# Fitting a nanobody to a DUF7660 domain

The target, a DUF7660 domain-containing protein from Bacillota, presents a site where aromatic and aliphatic side chains lie among charged ones, most of them acidic. A binder has to cover the greasy surface while leaving each nearby polar group with a partner or with access to water.

Target sequence: MKKTLFELVNDVTDEITFLNFINELHKDRLENSDWENNSIESFLEAIHDWGKASINGLEFYEKPDNSWKRCAQILYMGKIYE

Starting nanobody (VHH): EVQLVESGGGLVKPGGSLRLSCAASGFTLSDYNMAWFRQAPGKEREFVSAIMILGSTEYADSVKGRFTISRDNAKNSLYLQMNSLRAEDTAVYYCARGKRSRGSLLEEDYGYWGQGTLVTVSS

Backbone model:
């Protein structure tokens, strides 16, 4: 089975794995219709809004120490955050 | 169509174990906050456990150390491993999908529910 975006975001530790995550997020956009954000504008708004809200973590989210992983999480929320 | 179908309930003696399953269809389970709730006869539905989108897990105090929530992305399924079962664990257990990306332990923040599976713990 192909890894989920959740599994791929958790695999991010460096530039190479981050770029792989972006590639897979792009493929997911092409293959799946279940995205919350369907325009560049709404995607950018979502990643900014979730990223800002979670700067110090959230009640059920601990911010990772690795900056590449944190950035990948922000991008992933572009798919699902409203 | 979003569907959640629970299974694995049954009759078990105190101290026993059961593994509940929730098969999800119509969405990618790992993209959502997922939870188990339960309702004992004559009582309000209560939170049991949750696994959040980015992987953190939460448990009601009454089940910590005995229950383990997990998911299997290949099978698009959520699980609840229940060990050291007690009479007070007797309830209908429900799988639920969160309405929003932020995590929550509150029933009102879950918008899609399975039919439930009955767990009876009795000698």
């Amino acid at each position: 089975m192909k890894k989920t975006l959740f599994e791929l975001v958790n695999d991010v530790t460096d530039e190479i794995t981050f770029l792989n995550f972006i590639n897979e997020l792009h493929k997911d956009r092409l293959e799946n219709s279940d995205w919350e954000n369907n325009s560049i504008e709404s995607f950018l708004e979502a990643i900014h809004d979730w990223g800002k809200a979670s700067i110090n973590g959230l009640e059920f989210y601990e911010k990772p120490d690795n900056s590449w992983k944190r950035c990948a999480q922000i991008l992933y929320m572009g798919k699902i955050y409203e | 169509e979003v569907q959640l179908v629970e299974s694995g309930g049954g009759l078990v003696k105190p101290g026993g174990s059961l593994r509940l399953s929730c098969a999800a269809s119509g969405f990618t389970l790992s993209d959502y906050n997922m939870a188990w709730f339960r309702q004992a006869p004559g009582k309000e539905r209560e939170f049991v456990s949750a696994i959040m989108i980015l992987g953190s897990t939460e448990y009601a105090d009454s089940v910590k150390g005995r229950f383990t929530i997990s998911r299997d992305n290949a099978k698009n399924s959520l699980y609840l491993q229940m060990n050291s079962l007690r009479a007070e664990d007797t309830a209908v257990y429900y799988c639920a999908r969160g309405k929003r990306s932020r995590g929550s332990l509150l029933e009102e923040d879950y918008g899609y529910w399975g039919q439930g599976t009955l767990v009876t713990v009795s000698s």

All structures and outcomes here are model predictions, and none comes from an experiment. Residues are numbered sequentially along each chain, without an antibody numbering scheme.

At the start, the binder's CDR2 lies against the target's Trp50, Phe60, Tyr61 and the helix bearing Tyr76 and Ile80. CDR1 meets the same helix, CDR3 reaches target Phe60 and Tyr81, and the framework touches the target's N-terminal region. Each variant is built from and compared with the parent, the best design up to that point.

## Valine in place of Ile53

As far as predicted binding goes, valine in place of Ile53 is neutral. This CDR2 isoleucine rests against target Tyr76 and Ile80, while valine, one carbon shorter, reaches only Ile80. Its contact with Tyr76 therefore seems dispensable. The parent keeps isoleucine.

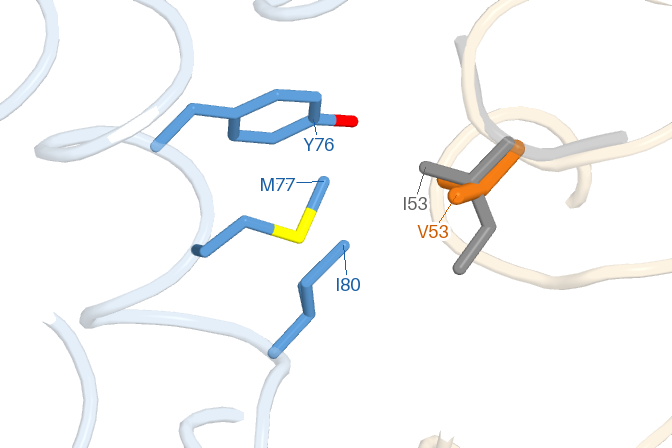
Valine in place of Ile53, with the old side chain in gray, the new one in orange and target Tyr76, Met77 and Ile80 in blue. In every panel, a dashed line is a polar contact in that particular model; the text follows the consensus of the predictions, so the two can differ.

## Threonine in place of Gly103

Here's what threonine in place of Gly103 does to this binder: it sharply lowers predicted affinity. The CDR3 glycine only grazes target Phe60, yet with threonine the binder cannot be placed reliably. The loop may need a backbone shape or a close approach that a branched side chain prevents.

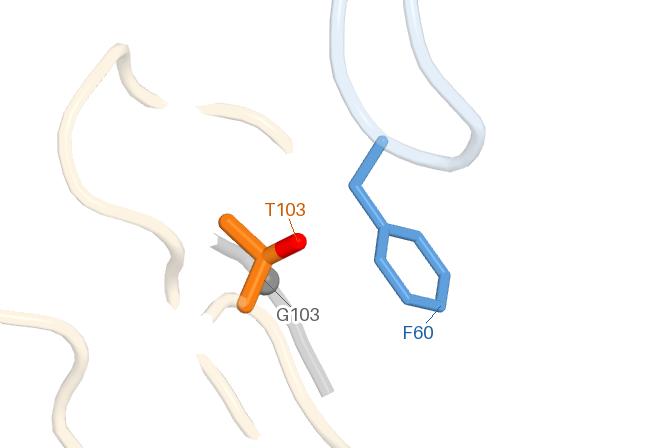
Threonine in place of Gly103, shown with target Phe60.

## Glycine in place of Ser104

Should the binder carry glycine in place of Ser104, its affinity is expected to fall steeply. This CDR3 serine has only marginal contact with target Phe60, and the variant yields no trustworthy complex. Contacts do not explain the loss, though glycine may leave the loop too flexible.

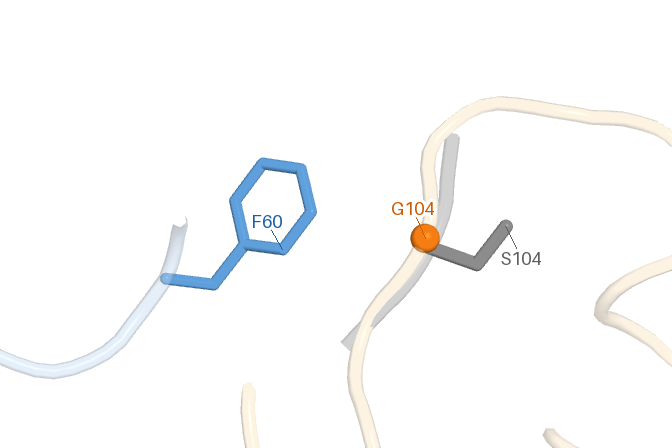
Glycine in place of Ser104, shown with target Phe60.

## Leucine in place of Glu58

With leucine in place of Glu58, predicted affinity worsens greatly. The CDR2 glutamate lies against target Phe60. Leucine might seem a natural partner for that ring, but the binder's position becomes uncertain. Perhaps this spot needs a side chain that packs with its stem and keeps a polar tip in water.

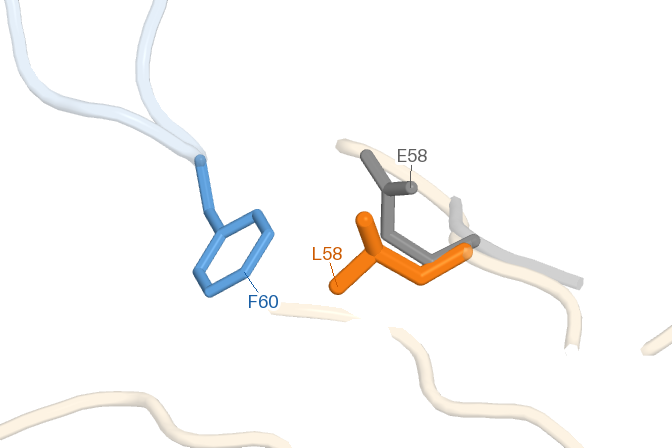
Leucine in place of Glu58, shown with target Phe60.

## Serine in place of Arg100

As far as modelled binding goes, serine in place of Arg100 is beneficial. Either residue at this CDR3 position merely brushes target Glu82, but after the swap the neighbouring Ser101 hydrogen-bonds to Glu82 through both backbone and side chain. Removing the bulky arginine probably lets the loop settle into a better position. Binder Ile53 loses contact with target Tyr76, and binder Leu54 with target Met77. This variant becomes the parent.

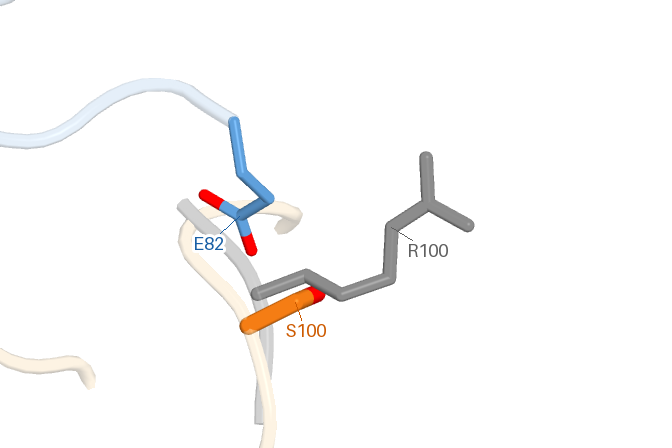
Serine in place of Arg100, shown with target Glu82.

## Tyrosine in place of Ser30 and valine in place of Leu54

Here's what tyrosine in place of Ser30 and valine in place of Leu54 do together: they greatly lower computed affinity. In the parent, Ser30 of CDR1 lightly touches target Thr4, Phe6 and Tyr76, while Leu54 of CDR2 nestles among target Trp50, Tyr61 and Tyr76. The variant has no dependable bound structure. Tyrosine may crowd its surroundings, or valine may fall short of the aromatic cluster, but the two effects cannot be separated.

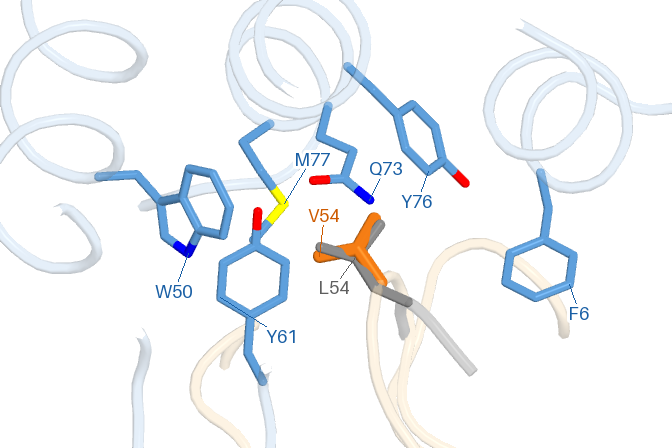
Valine in place of Leu54, shown with target Phe6, Trp50, Tyr61, Gln73, Tyr76 and Met77.

## Leucine in place of Met52

Should the binder carry leucine in place of Met52, its affinity is predicted to fall. Both side chains at this CDR2 position contact target Phe60, but binder Ser56 loses its hydrogen bond to the Phe60 backbone. Branched leucine may sit differently on the ring than flexible methionine does, nudging the loop out of line.

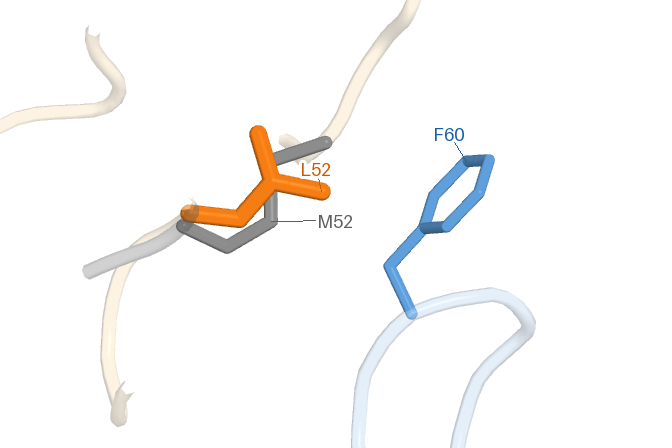
Leucine in place of Met52, shown with target Phe60.

## Proline in place of Asp31

With proline in place of Asp31, modelled affinity worsens severely. Although close to the like charge of target Asp34, this CDR1 aspartate forms a salt bridge with target Lys79, hydrogen-bonds to Tyr76 and leans on Ile80. Proline can make neither polar interaction and also constrains the backbone, which may be why no convincing complex emerges.

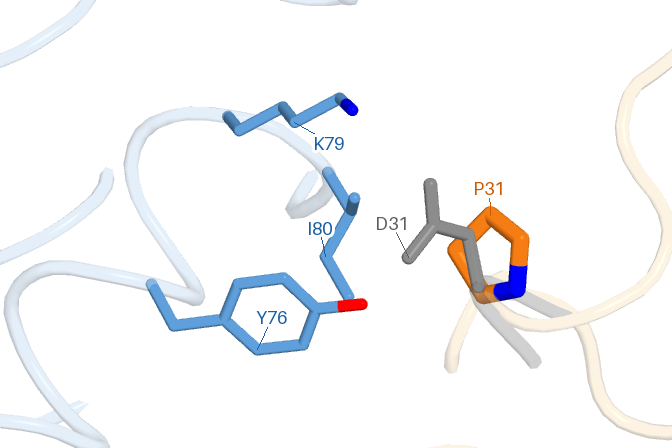
Proline in place of Asp31, shown with target Tyr76, Lys79 and Ile80.

## Methionine in place of Ile53

As far as predicted binding goes, methionine in place of Ile53 is highly detrimental. Isoleucine sits against target Ile80, whereas methionine leaves the binding mode unresolved. Since valine is tolerated, this CDR2 position appears to want a compact, beta-branched side chain.

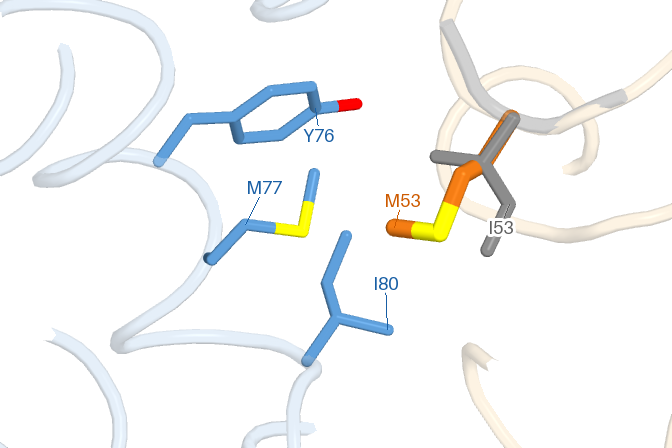
Methionine in place of Ile53, shown with target Tyr76, Met77 and Ile80.

## Aspartate in place of Gly103 and arginine in place of Ser104

Here's what aspartate in place of Gly103 and arginine in place of Ser104 do: they sharply lower expected affinity. Both original residues only skim target Phe60, and the variant cannot be placed with confidence. Neither swap can be blamed individually, but together with the earlier single swaps, the result suggests that this stretch matters for the shape of CDR3.

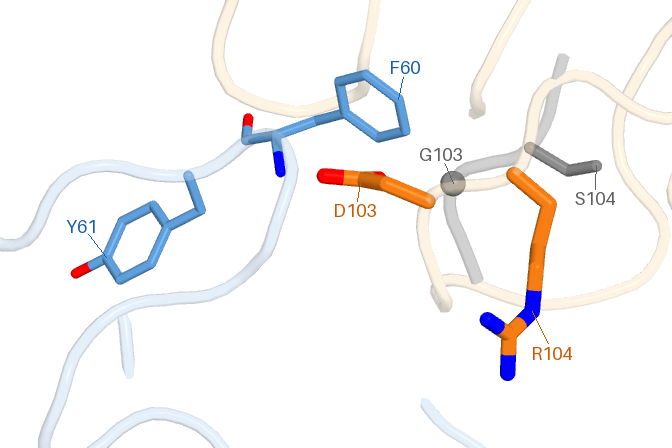
Aspartate in place of Gly103 and arginine in place of Ser104, shown with target Phe60 and Tyr61.

## Tyrosine in place of Ser101

Should the binder carry tyrosine in place of Ser101, its affinity is predicted to fall a long way. The CDR3 serine contacts target Tyr81 and hydrogen-bonds to Glu82, and with tyrosine there is no reliable complex to inspect. Tyrosine also has a hydroxyl, but probably holds it too far from the backbone to do the same job.

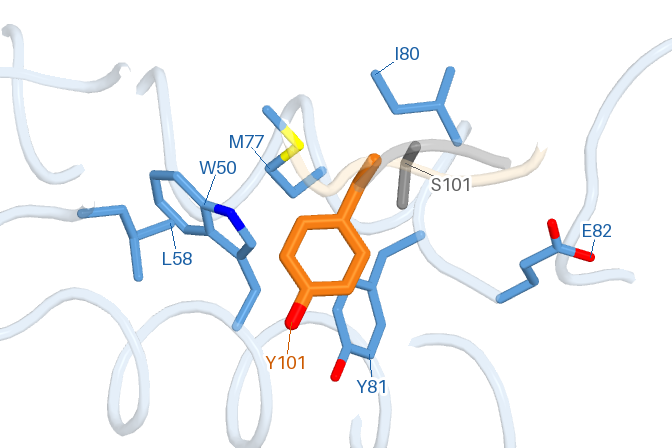
Tyrosine in place of Ser101, shown with target Trp50, Leu58, Met77, Ile80, Tyr81 and Glu82.

## Lysine in place of Ser56 and isoleucine in place of Leu105

With lysine in place of Ser56 and isoleucine in place of Leu105, predicted affinity improves. In CDR2, serine hydrogen-bonds to the backbone of target Phe60. Lysine bonds instead to the backbone of target Glu59 and lies along Phe60, Tyr61 and Glu62, where its long stem and positive tip plausibly suit an aromatic, acidic loop. In CDR3, isoleucine meets target Phe60 as leucine does.

Elsewhere, binder Asp31, Leu54 and Ser101 gain packing against target Tyr76, Met77 and Ile80, respectively. This variant alone cannot divide the credit, and both swaps pass into the new parent.

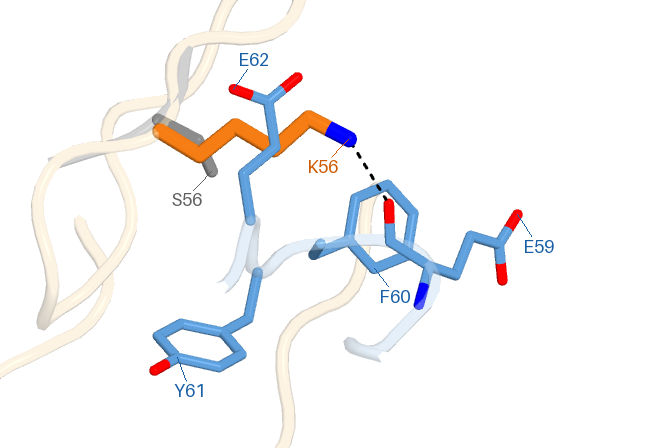
Lysine in place of Ser56, shown with target Glu59, Phe60, Tyr61 and Glu62.

## Alanine in place of Asp31 and methionine in place of Ser100

As far as computed binding goes, alanine in place of Asp31 with methionine in place of Ser100 is strongly detrimental. The bound arrangement becomes uncertain. Alanine cannot keep the salt bridge to target Lys79 or the hydrogen bond to Tyr76, and methionine restores bulk where serine just brushes target Glu82. Either swap could be responsible.

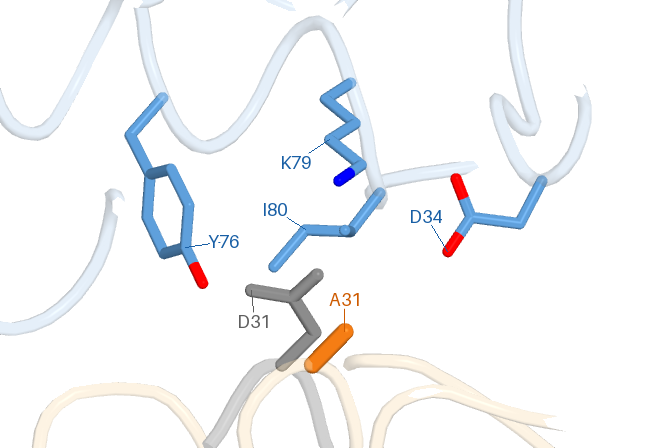
Alanine in place of Asp31, shown with target Asp34, Tyr76, Lys79 and Ile80.

## Glycine in place of Lys56 and threonine in place of Ser101

Here's what glycine in place of Lys56 and threonine in place of Ser101 do: they greatly lower predicted affinity. Glycine gives up lysine's hold on the target loop from Glu59 to Glu62 and makes no lasting contact. Threonine still touches target Ile80 and Tyr81 but lacks the hydrogen bonds to Glu82. Both losses may contribute, in unknown shares.

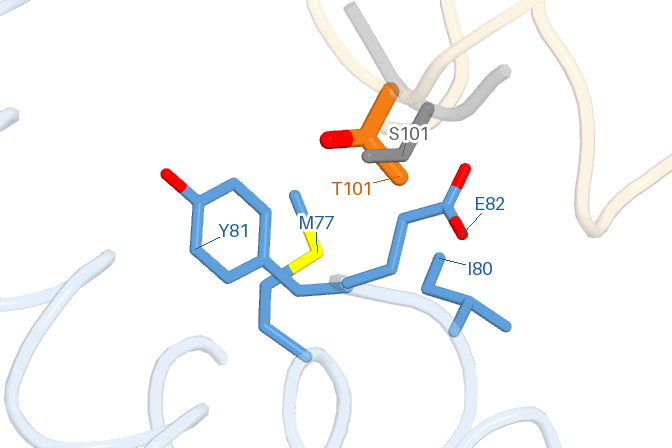
Threonine in place of Ser101, shown with target Met77, Ile80, Tyr81 and Glu82.

## Leucine in place of Ile105

Should the binder carry leucine in place of Ile105, its affinity is expected to hold about steady. Either isomer rests on target Phe60, though binder Lys56 loses its contact with target Tyr61. Because this reversal keeps Lys56, it points to the lysine as the main source of the earlier paired gain. The parent retains Ile105.

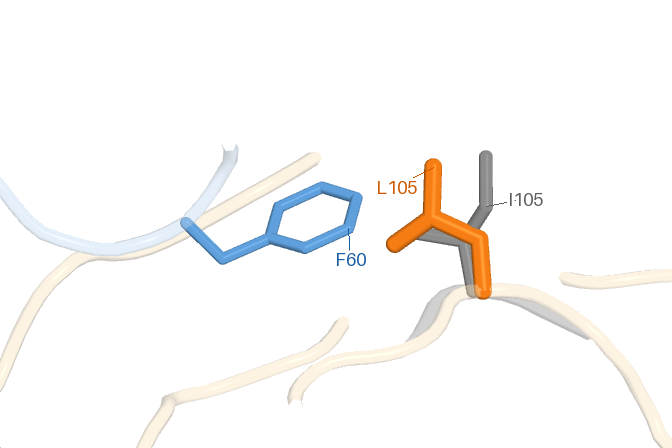
Leucine in place of Ile105, shown with target Phe60.

## Lysine in place of Tyr32

With lysine in place of Tyr32, modelled affinity improves. The CDR1 tyrosine has no persistent contact with the target, and lysine only just reaches target Glu36. Attraction to this acidic region is a plausible cause, though so faint a contact cannot establish it. This variant becomes the parent.

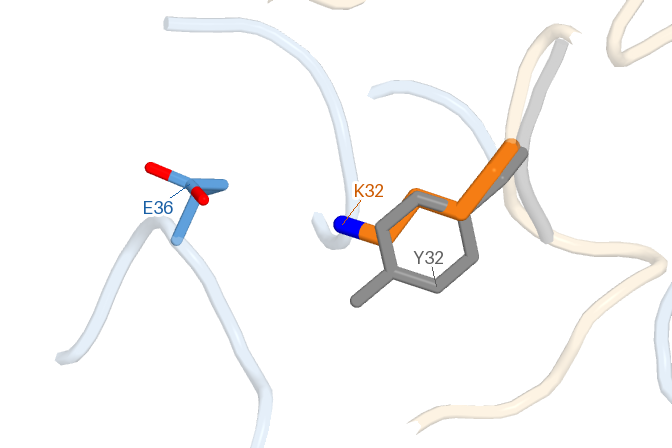
Lysine in place of Tyr32, shown with target Glu36.

## Tyrosine in place of Ser101, on the Lys32 parent

As far as predicted binding goes, tyrosine in place of Ser101 is highly detrimental in this parent too. Here the ring reaches target Trp50 and Met77, while the contact with Tyr81 and the backbone hydrogen bond to Glu82 survive. The side-chain bond to target Glu82 and the packing against Ile80 are lost, and the new hydrophobic contacts apparently do not compensate.

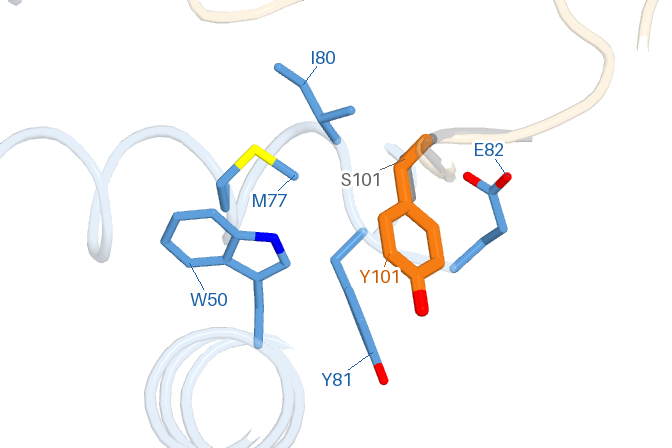
Tyrosine in place of Ser101, shown with target Trp50, Met77, Ile80, Tyr81 and Glu82.

## What this target wants from a binder

The best design carries Lys32, Lys56, Ser100 and Ile105. It is predicted to bind far better than the starting nanobody, and its interface is modelled with confidence.

Final sequence: EVQLVESGGGLVKPGGSLRLSCAASGFTLSDKNMAWFRQAPGKEREFVSAIMILGKTEYADSVKGRFTISRDNAKNSLYLQMNSLRAEDTAVYYCARGKSSRGSILEEDYGYWGQGTLVTVSS

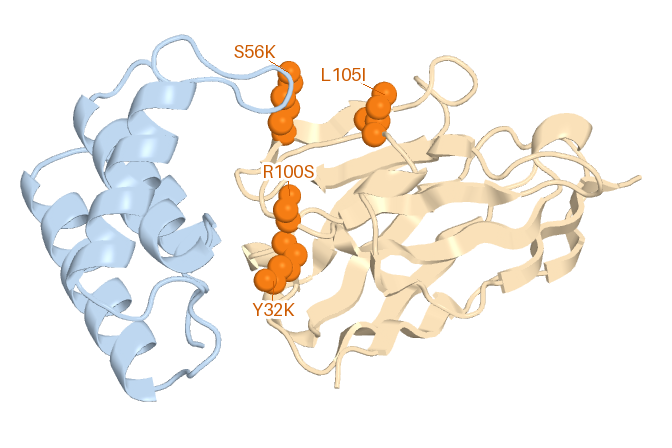
The whole final complex, with the target in pale blue, the binder in pale orange and the side chains that differ from the start as orange spheres.

The predictions favor a closely fitted hydrophobic centre. Binder Leu54 sits among target Trp50, Tyr61, Gln73, Tyr76 and Met77, and a beta-branched residue at position 53 meets target Ile80. Target Phe60 is surrounded by binder Met52, Glu58 and either isoleucine or leucine at 105. To one side, binder Ser30 and Arg71 cover target Phe6, and binder Asn73 hydrogen-bonds to target Glu7, though no variant tests these alone.

Around that centre, the predictions favor specific polar residues on the binder: aspartate at 31 for target Lys79 and Tyr76, serine at 101 for target Glu82 with a small neighbour at 100, and lysines at 56 and 32 beside acidic target loops.

They disfavor methionine at binder position 53, leucine at 52 or 58, proline at 31, tyrosine at 101 and every change tried at Gly103 and Ser104. Even beside the target's aromatic rings, trading a well-placed polar side chain for a greasier one is predicted to weaken binding.